User: How can a binder satisfy an exposed strand edge, a greasy patch and scattered charges all at once? That is the problem posed by this site on the UPF0735 ACT domain-containing protein NT01CX_1681, from Eubacteriales.

The target: MDKYLIINTKILPEVFGKVLQAKELLRTGKAKDITEASKIVGISRSSYYKYKDFVFSVLEGTHVQKATIGFLLSHKAGTLSRILDRIAQINGNILTINQDIPVNNAASVTITFDISNMVVELNEFLREMQEMDNVVKVSLIAME

The starting 93-residue minibinder: SPPRPFTMELFENALREGKRQAEAANPDIRFADYALEGWSGPLLRDADGRPFWLIIVRLRHRKNGDLLILQVVVSNEGRVRVADVEIIPNPNR

Here is the predicted structure of the unmutated complex.
């Protein structure tokens, strides 16, 4: 059974963060092989192999420019789909979506997306979303 | 290769197929007894750097209030696999 957990790295053994760093070195070419990557981050090859297939970073921690936007949507089918389609149309690449229990008959949705190649200014996009039918509120939560 | 874009079609297909696979593997579970409460969908990379979606779905039992957490993986090729099914009993039951 492949159960996944999302855990703040502050409470995890350091070896997990080092495995993730070694993976990044290999992915970016800053290390040519597992031996070199493991040496750079200070773990054994054995530890790397033990954990590499079980420890993952969320892609929103990558080296991309990101925005996290909160939406409060009235309970009408199709509104979230229109928001996602619009983000795709303007070259936003979605990294994470979260939808929580409705509050006062409105759905709370949080979307994190890559804005590095976005062809619309973020403030203009926010104004567009606020004017969209069935969007009660739009909030910029974070930008990195 | 670039990540598969997240769409509501991707989510709905992942949920539908995930429910089907979970019922097949767990005959005591009937998803008709559960209502969707919320979900999240982080984009992750596997050990080879290939992207995949992890869809984590929370469902509430309509009668007894038990929480079912369904984890579904959608590969970049669009293949759907159930990663985990967990039922957390309602503490007031």
């Amino acid at each position: 059974m492949d159960k996944y957990l999302i855990i703040n790295t502050k409470i995890l053994p350091e070896v997990f963060g080092k495995v993730l760093q070694a993976k990044e070195l290999l992915r970016t070419g800053k290390a040519k092989d597992i031996t070199e990557a493991s040496k750079i981050v200070g773990i054994s090859r054995s530890s790397y192999y033990k954990y590499k297939d079980f420890v993952f970073s969320v892609l929103e921690g990558t080296h991309v420019q990101k925005a996290t936007i909160g939406f409060l949507l009235s309970h009408k089918a199709g509104t979230l789909s229109r928001i996602l389609d619009r983000i795709a149309q303007i070259n936003g690449n979605i990294l994470t979506i979260n939808q929580d229990i409705p509050v006062n008959n409105a759905a709370s949705v949080t979307i994190t997306f890559d804005i590095s190649n976005m062809v619309v200014e973020l403030n203009e996009f926010l104004r567009e979303m606020q004017e969209m039918d069935n969007v009660v509120k739009v909030s910029l939560i974070a930008m990195e | 290769s670039p990540p598969r874009p997240f769409t509501m079609e991707l989510f709905e297909n992942a949920l539908r197929e995930g429910k089907r696979q979970a019922e097949a593997a767990n005959p005591d579970i009937r998803f008709a007894d559960y209502a969707l409460e919320g979900w999240s969908g982080p984009l992750l990379r596997d050990a080879d750097g290939r992207p995949f979606w992890l869809i984590i779905v929370r469902l509430r039992h309509r009668k007894n209030g038990d929480l079912l957490i369904l984890q579904v993986v959608v590969s970049n090729e669009g293949r759907v696999r159930v990663a985990d099914v967990e039922i957390i009993p309602n503490p007031n039951r």

Model: Every structure and outcome here is computed, with no experiment behind it. Each round is compared with the current lead, initially your starting design. Residues belong to the binder unless marked as the target's.

User: Say whether M8E raises binding.

Model: M8, in the first helix, rests against target L80, S81 and L84. The swap lowers predicted binding. No reliable pose emerges, but a charge is probably a poor substitute for methionine beside two leucines.

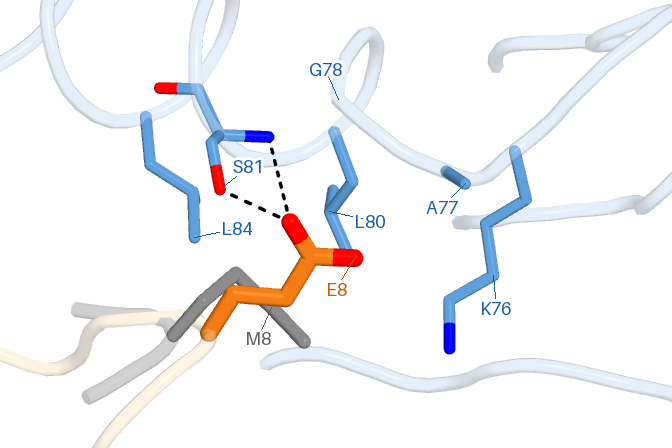
M8E near target L80, S81 and L84, with the old side chain gray, the new one orange and target residues blue. In every panel, a dashed line is a polar contact in that particular model; the description keeps to bonds found in a majority of the models.

User: How does binding shift, if at all, with G41N?

Model: G41, in the first strand, makes a backbone hydrogen bond with target I97. Predicted binding shifts sharply downward. The variant cannot be placed with confidence; asparagine may be too bulky where the two backbones meet.

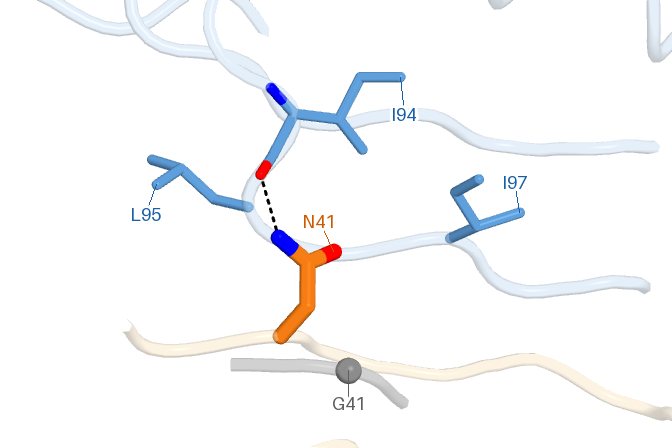
G41N beside target I94, L95 and I97.

User: What does T7D do to affinity?

Model: T7, a loop residue, only grazes target L84. The swap greatly reduces predicted affinity. There is no dependable pose, and so light a contact doesn't explain the loss, though a charge near the greasy patch could be costly.

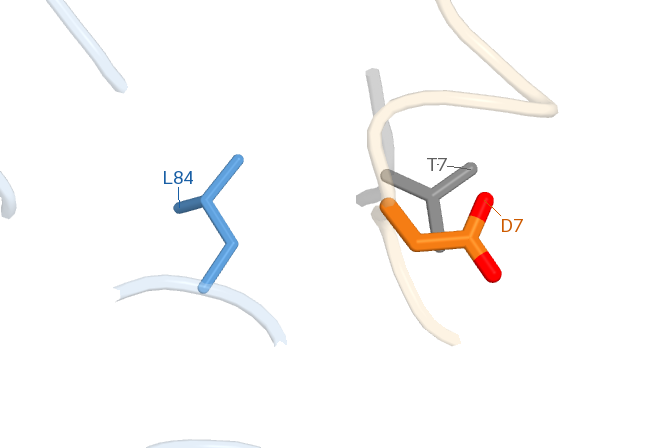
T7D beside target L84.

User: Say whether W39Y raises binding.

Model: W39, in the first strand, lies against target L80, I97 and Q99, with a backbone pairing and a further hydrogen bond to that glutamine. Predicted binding falls. Tyrosine keeps the pairing but loses the extra bond and the contact with target L80, suggesting that the larger indole is needed to span this surface.

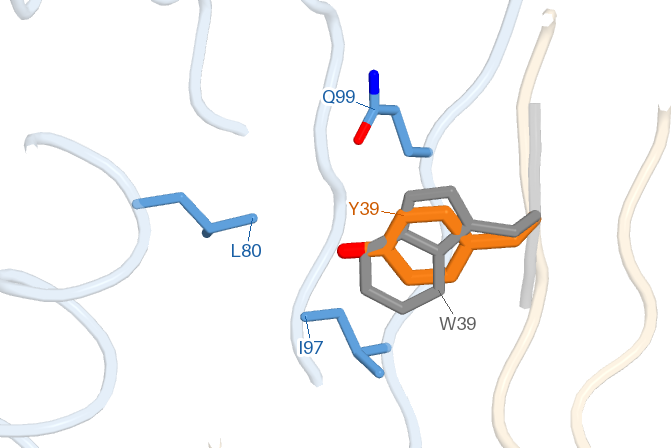
W39Y among target L80, I97 and Q99.

User: How does binding shift with G41N and L44I together?

Model: G41 pairs with target I97, while L44, further along the strand, touches target V58. Modelled binding drops steeply, again without a trustworthy pose. G41N alone does similar damage, so this says little about isoleucine. The starting design remains the current lead.

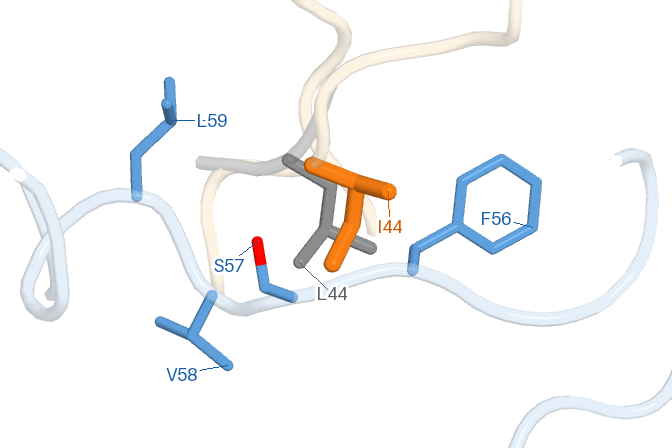
L44I, laid onto the earlier design's pose, near target F56, S57, V58 and L59.

User: What do R45S and D84H do to affinity?

Model: R45, in the first strand, sits near the similarly charged target R27, and D84, in the fourth, touches target M1 and K3. The pair raises predicted affinity, and both swaps enter the current lead. S45 now meets target L59, while H84 keeps only target K3. Relief of charge repulsion is a plausible cause, but neither swap is tested alone.

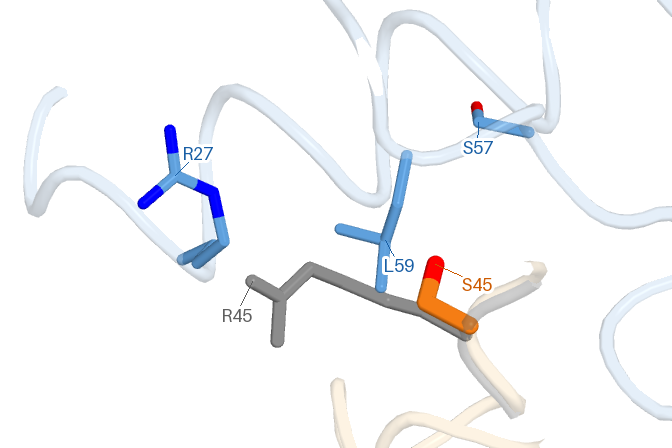
R45S near target R27, S57 and L59.

User: Say whether A47P raises binding.

Model: A47, in a loop, brushes target K23, K52, D53 and F56. Predicted binding is flat, so alanine stays. Proline sits more snugly against target K23, D53 and F56, but closer contact with this largely polar patch seems to be worth little.

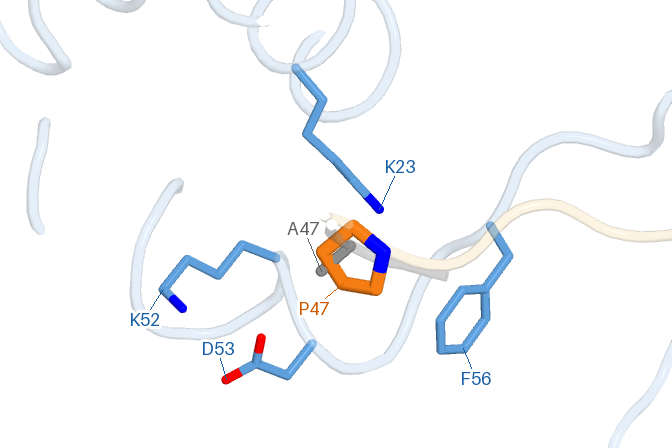
A47P near target K23, K52, D53 and F56.

User: How does binding shift with G41A plus I56F?

Model: G41 has its backbone bond to target I97, and I56, in the second strand, has no lasting target contact. Predicted binding shifts upward, and both swaps are kept. A41 preserves the bond, and the binder's F56 reaches target Y4 and I6. Elsewhere, S40 trades packing for a hydrogen bond with target N98, L44 gains target F56, and V73 loses target Y4. The new ring may fill a gap, though this round cannot separate the swaps.

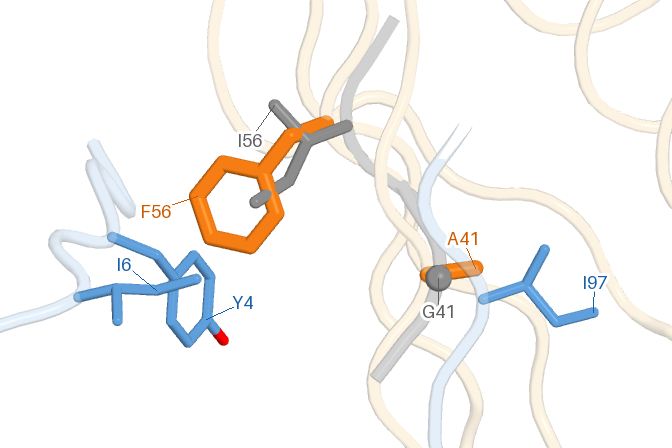
G41A and I56F with target Y4, I6 and I97.

User: What does P42H do to affinity?

Model: P42, in the first strand, makes only glancing contact with target V58, L95 and T96. The swap raises computed affinity and joins the current lead. H42 leans on target I6, and S40 returns from hydrogen bonding to packing against target N98. The added contact may help, as may removing proline, which lacks a backbone NH and often distorts strands.

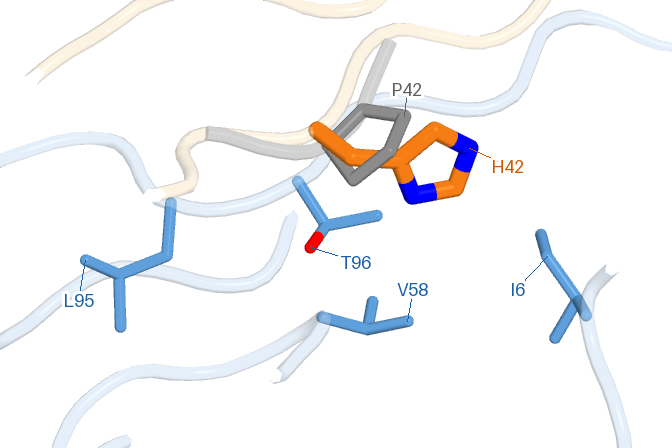
P42H among target I6, V58, L95 and T96.

User: Say whether R4Q with A24E raises binding.

Model: Neither R4, in a loop, nor A24, in the first helix, holds any steady contact with the target. Predicted binding is level, and neither swap is kept. The replacements also stay clear of the target, which probably explains the indifference.

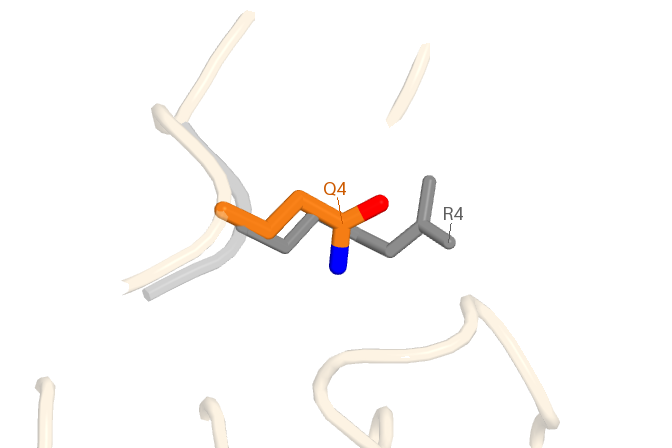
R4Q, with no target residue close enough to draw.

User: How does binding shift, if at all, with N13E and R50N?

Model: N13, in the first helix, and R50, in the second strand, both lack a regular partner on the target. Modelled binding doesn't shift, and the current lead stands. The new residues find no partners either, so these charge changes are probably too remote to matter.

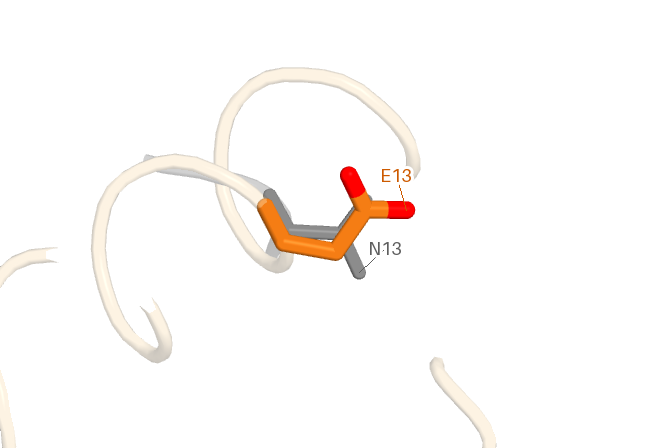
N13E, with no target residue near enough to be shown.

User: What do A47P and H84Y do to affinity?

Model: In the current lead, A47 touches target K52 and H84 touches target K3. The pair leaves predicted affinity alone and is dropped. P47 meets target D53 instead, and Y84 spreads across target M1, D2 and K3, while A83 loses its packing against target D2. Contacts seem to be redistributed without net benefit.

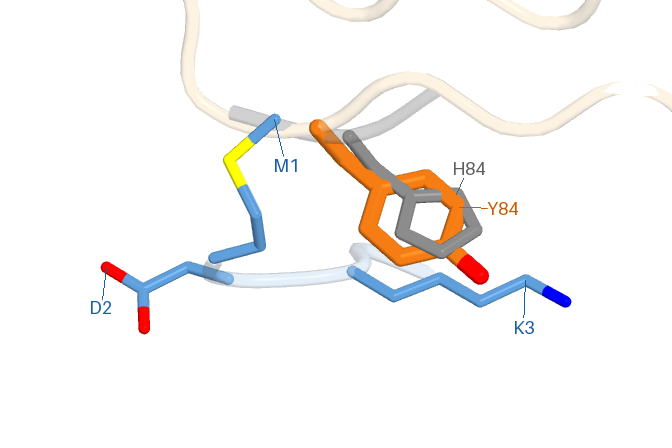
H84Y beside target M1, D2 and K3.

User: Say whether Q71K raises binding.

Model: Q71, in the third strand, lies against target Y4 and hydrogen bonds to its backbone. Predicted binding is flat, so glutamine stays. Lysine makes no lasting contact, and A47, L54 and F56 lose their contacts with target K52, Y4 and I6, respectively. The contacts don't explain why this costs so little, but the hydrogen bond appears dispensable.

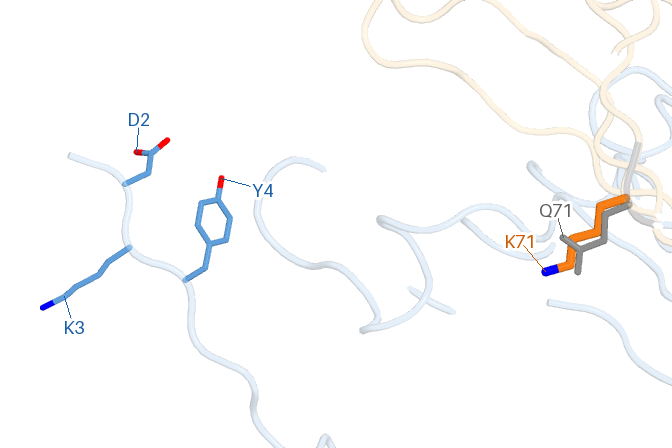
Q71K near target D2, K3 and Y4.

User: How does binding shift with W53Y and Q71F?

Model: W53, in the second strand, covers target I94 and L95, and Q71 bonds to target Y4. Predicted binding shifts far downward. Y53 merely skims target I94, and F71 touches target Y4 without the hydrogen bond. F6 gains target I94, but L44 loses target F56, the binder's F56 loses target Y4, and A83 loses its backbone bond to target D2. Since position 71 tolerates lysine, the missing tryptophan is a likely cause, although a rigid ring at 71 could also disturb the fit.

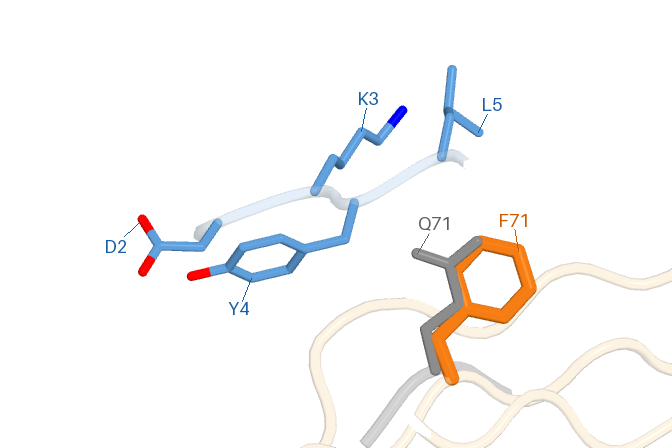
Q71F near target D2, K3, Y4 and L5.

User: What do A41G and A83S do to affinity?

Model: A41 pairs with target I97. A83, in the fourth strand, pairs with target D2 and touches both it and target Y4. Expected affinity is about the same, so both alanines stay. The backbone bonds survive, serine adds a hydrogen bond to the backbone of target D2, and F6 gains target I94. This hints that I56F mattered more than G41A earlier, unless serine is masking a loss.

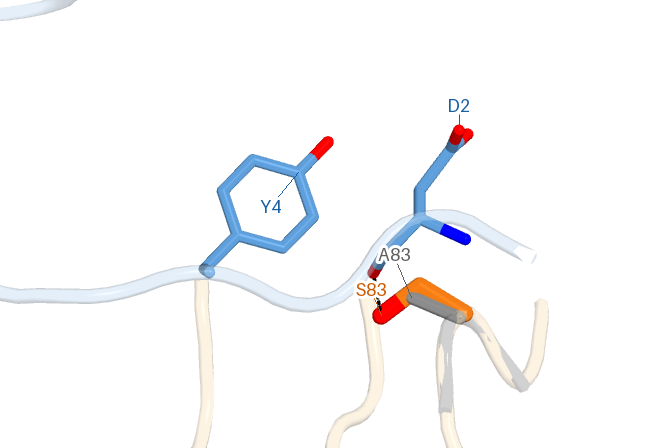
A83S beside target D2 and Y4.

User: Say whether F6A with L54F raises binding.

Model: F6, in a loop, rests on target L84 and I97, and L54, in the second strand, on target Y4. Predicted binding holds steady, and the current lead is unchanged. A6 touches target I94, and F54 keeps target Y4. F11 picks up target I97 and L36 replaces E37 against target I101, while W39 loses target L80 and R81 loses its salt bridge to target D2. Neighbors may be compensating for the missing ring.

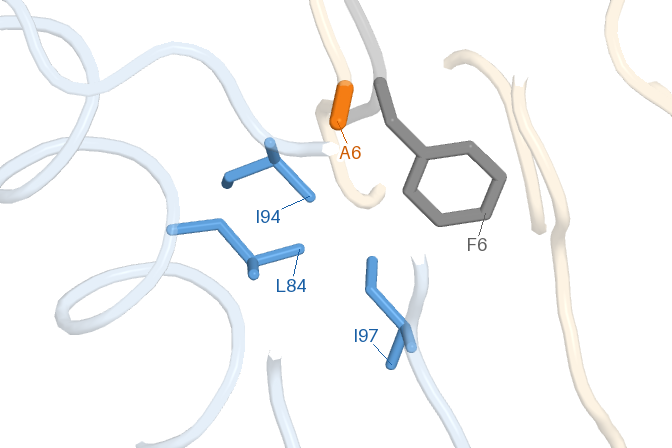
F6A near target L84, I94 and I97.

User: How does binding shift with M8H and R58N?

Model: M8 sits against target L80, S81 and L84, and R58, in the second strand, forms a salt bridge with target D100. Computed binding shifts downward. H8 retains only target S81 and N58 has no stable contact, although Q71 gains target K3. Losing the leucine contacts, the salt bridge or both could be responsible.

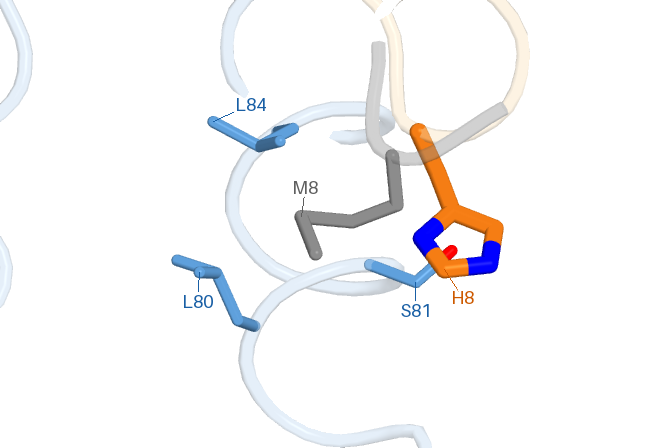
M8H beside target L80, S81 and L84.

User: Which design comes out best overall?

Model: The one carrying G41A, P42H, R45S, I56F and D84H. It is predicted to bind far better than the start, with a confidently modelled interface.

Its sequence: SPPRPFTMELFENALREGKRQAEAANPDIRFADYALEGWSAHLLSDADGRPFWLIFVRLRHRKNGDLLILQVVVSNEGRVRVAHVEIIPNPNR

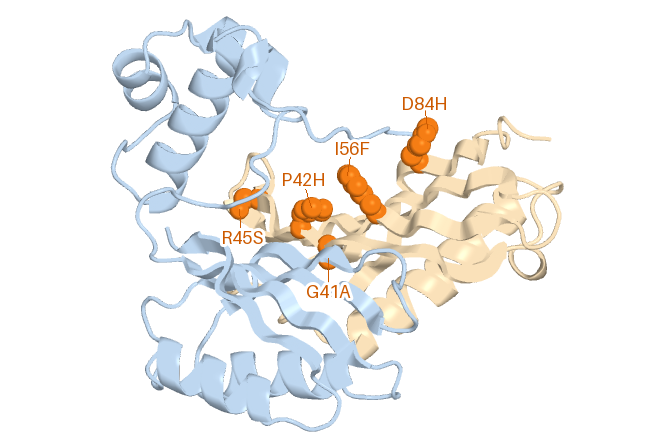
The whole final complex, with the target pale blue, the binder pale orange and side chains that differ from the start as orange spheres.

User: What does this target want from a binder?

Model: The predictions favor backbone pairing at two places: positions 39, 41 and 43 against target Q99, I97 and L95, and position 83 against target D2. Small side chains suit 41 (glycine or alanine) and 83 (alanine or serine), and histidine does better than proline at 42.

Around that pairing, they favor large hydrophobic side chains: methionine at 8 on target L80 and L84, tryptophan at 39 spanning target L80, I97 and Q99, and probably tryptophan at 53 on target I94 and L95 and phenylalanine at 56 on target Y4 and I6. A neutral residue at 45, near target R27, and arginine at 58, facing target D100, also look useful, though that evidence comes from paired swaps.

The changes to avoid are acidic residues at 7 or 8, asparagine at 41, tyrosine at 39, and the pairs W53Y with Q71F and M8H with R58N. Extra contacts at 47 or 84, like the swaps away from the interface, bring no predicted gain.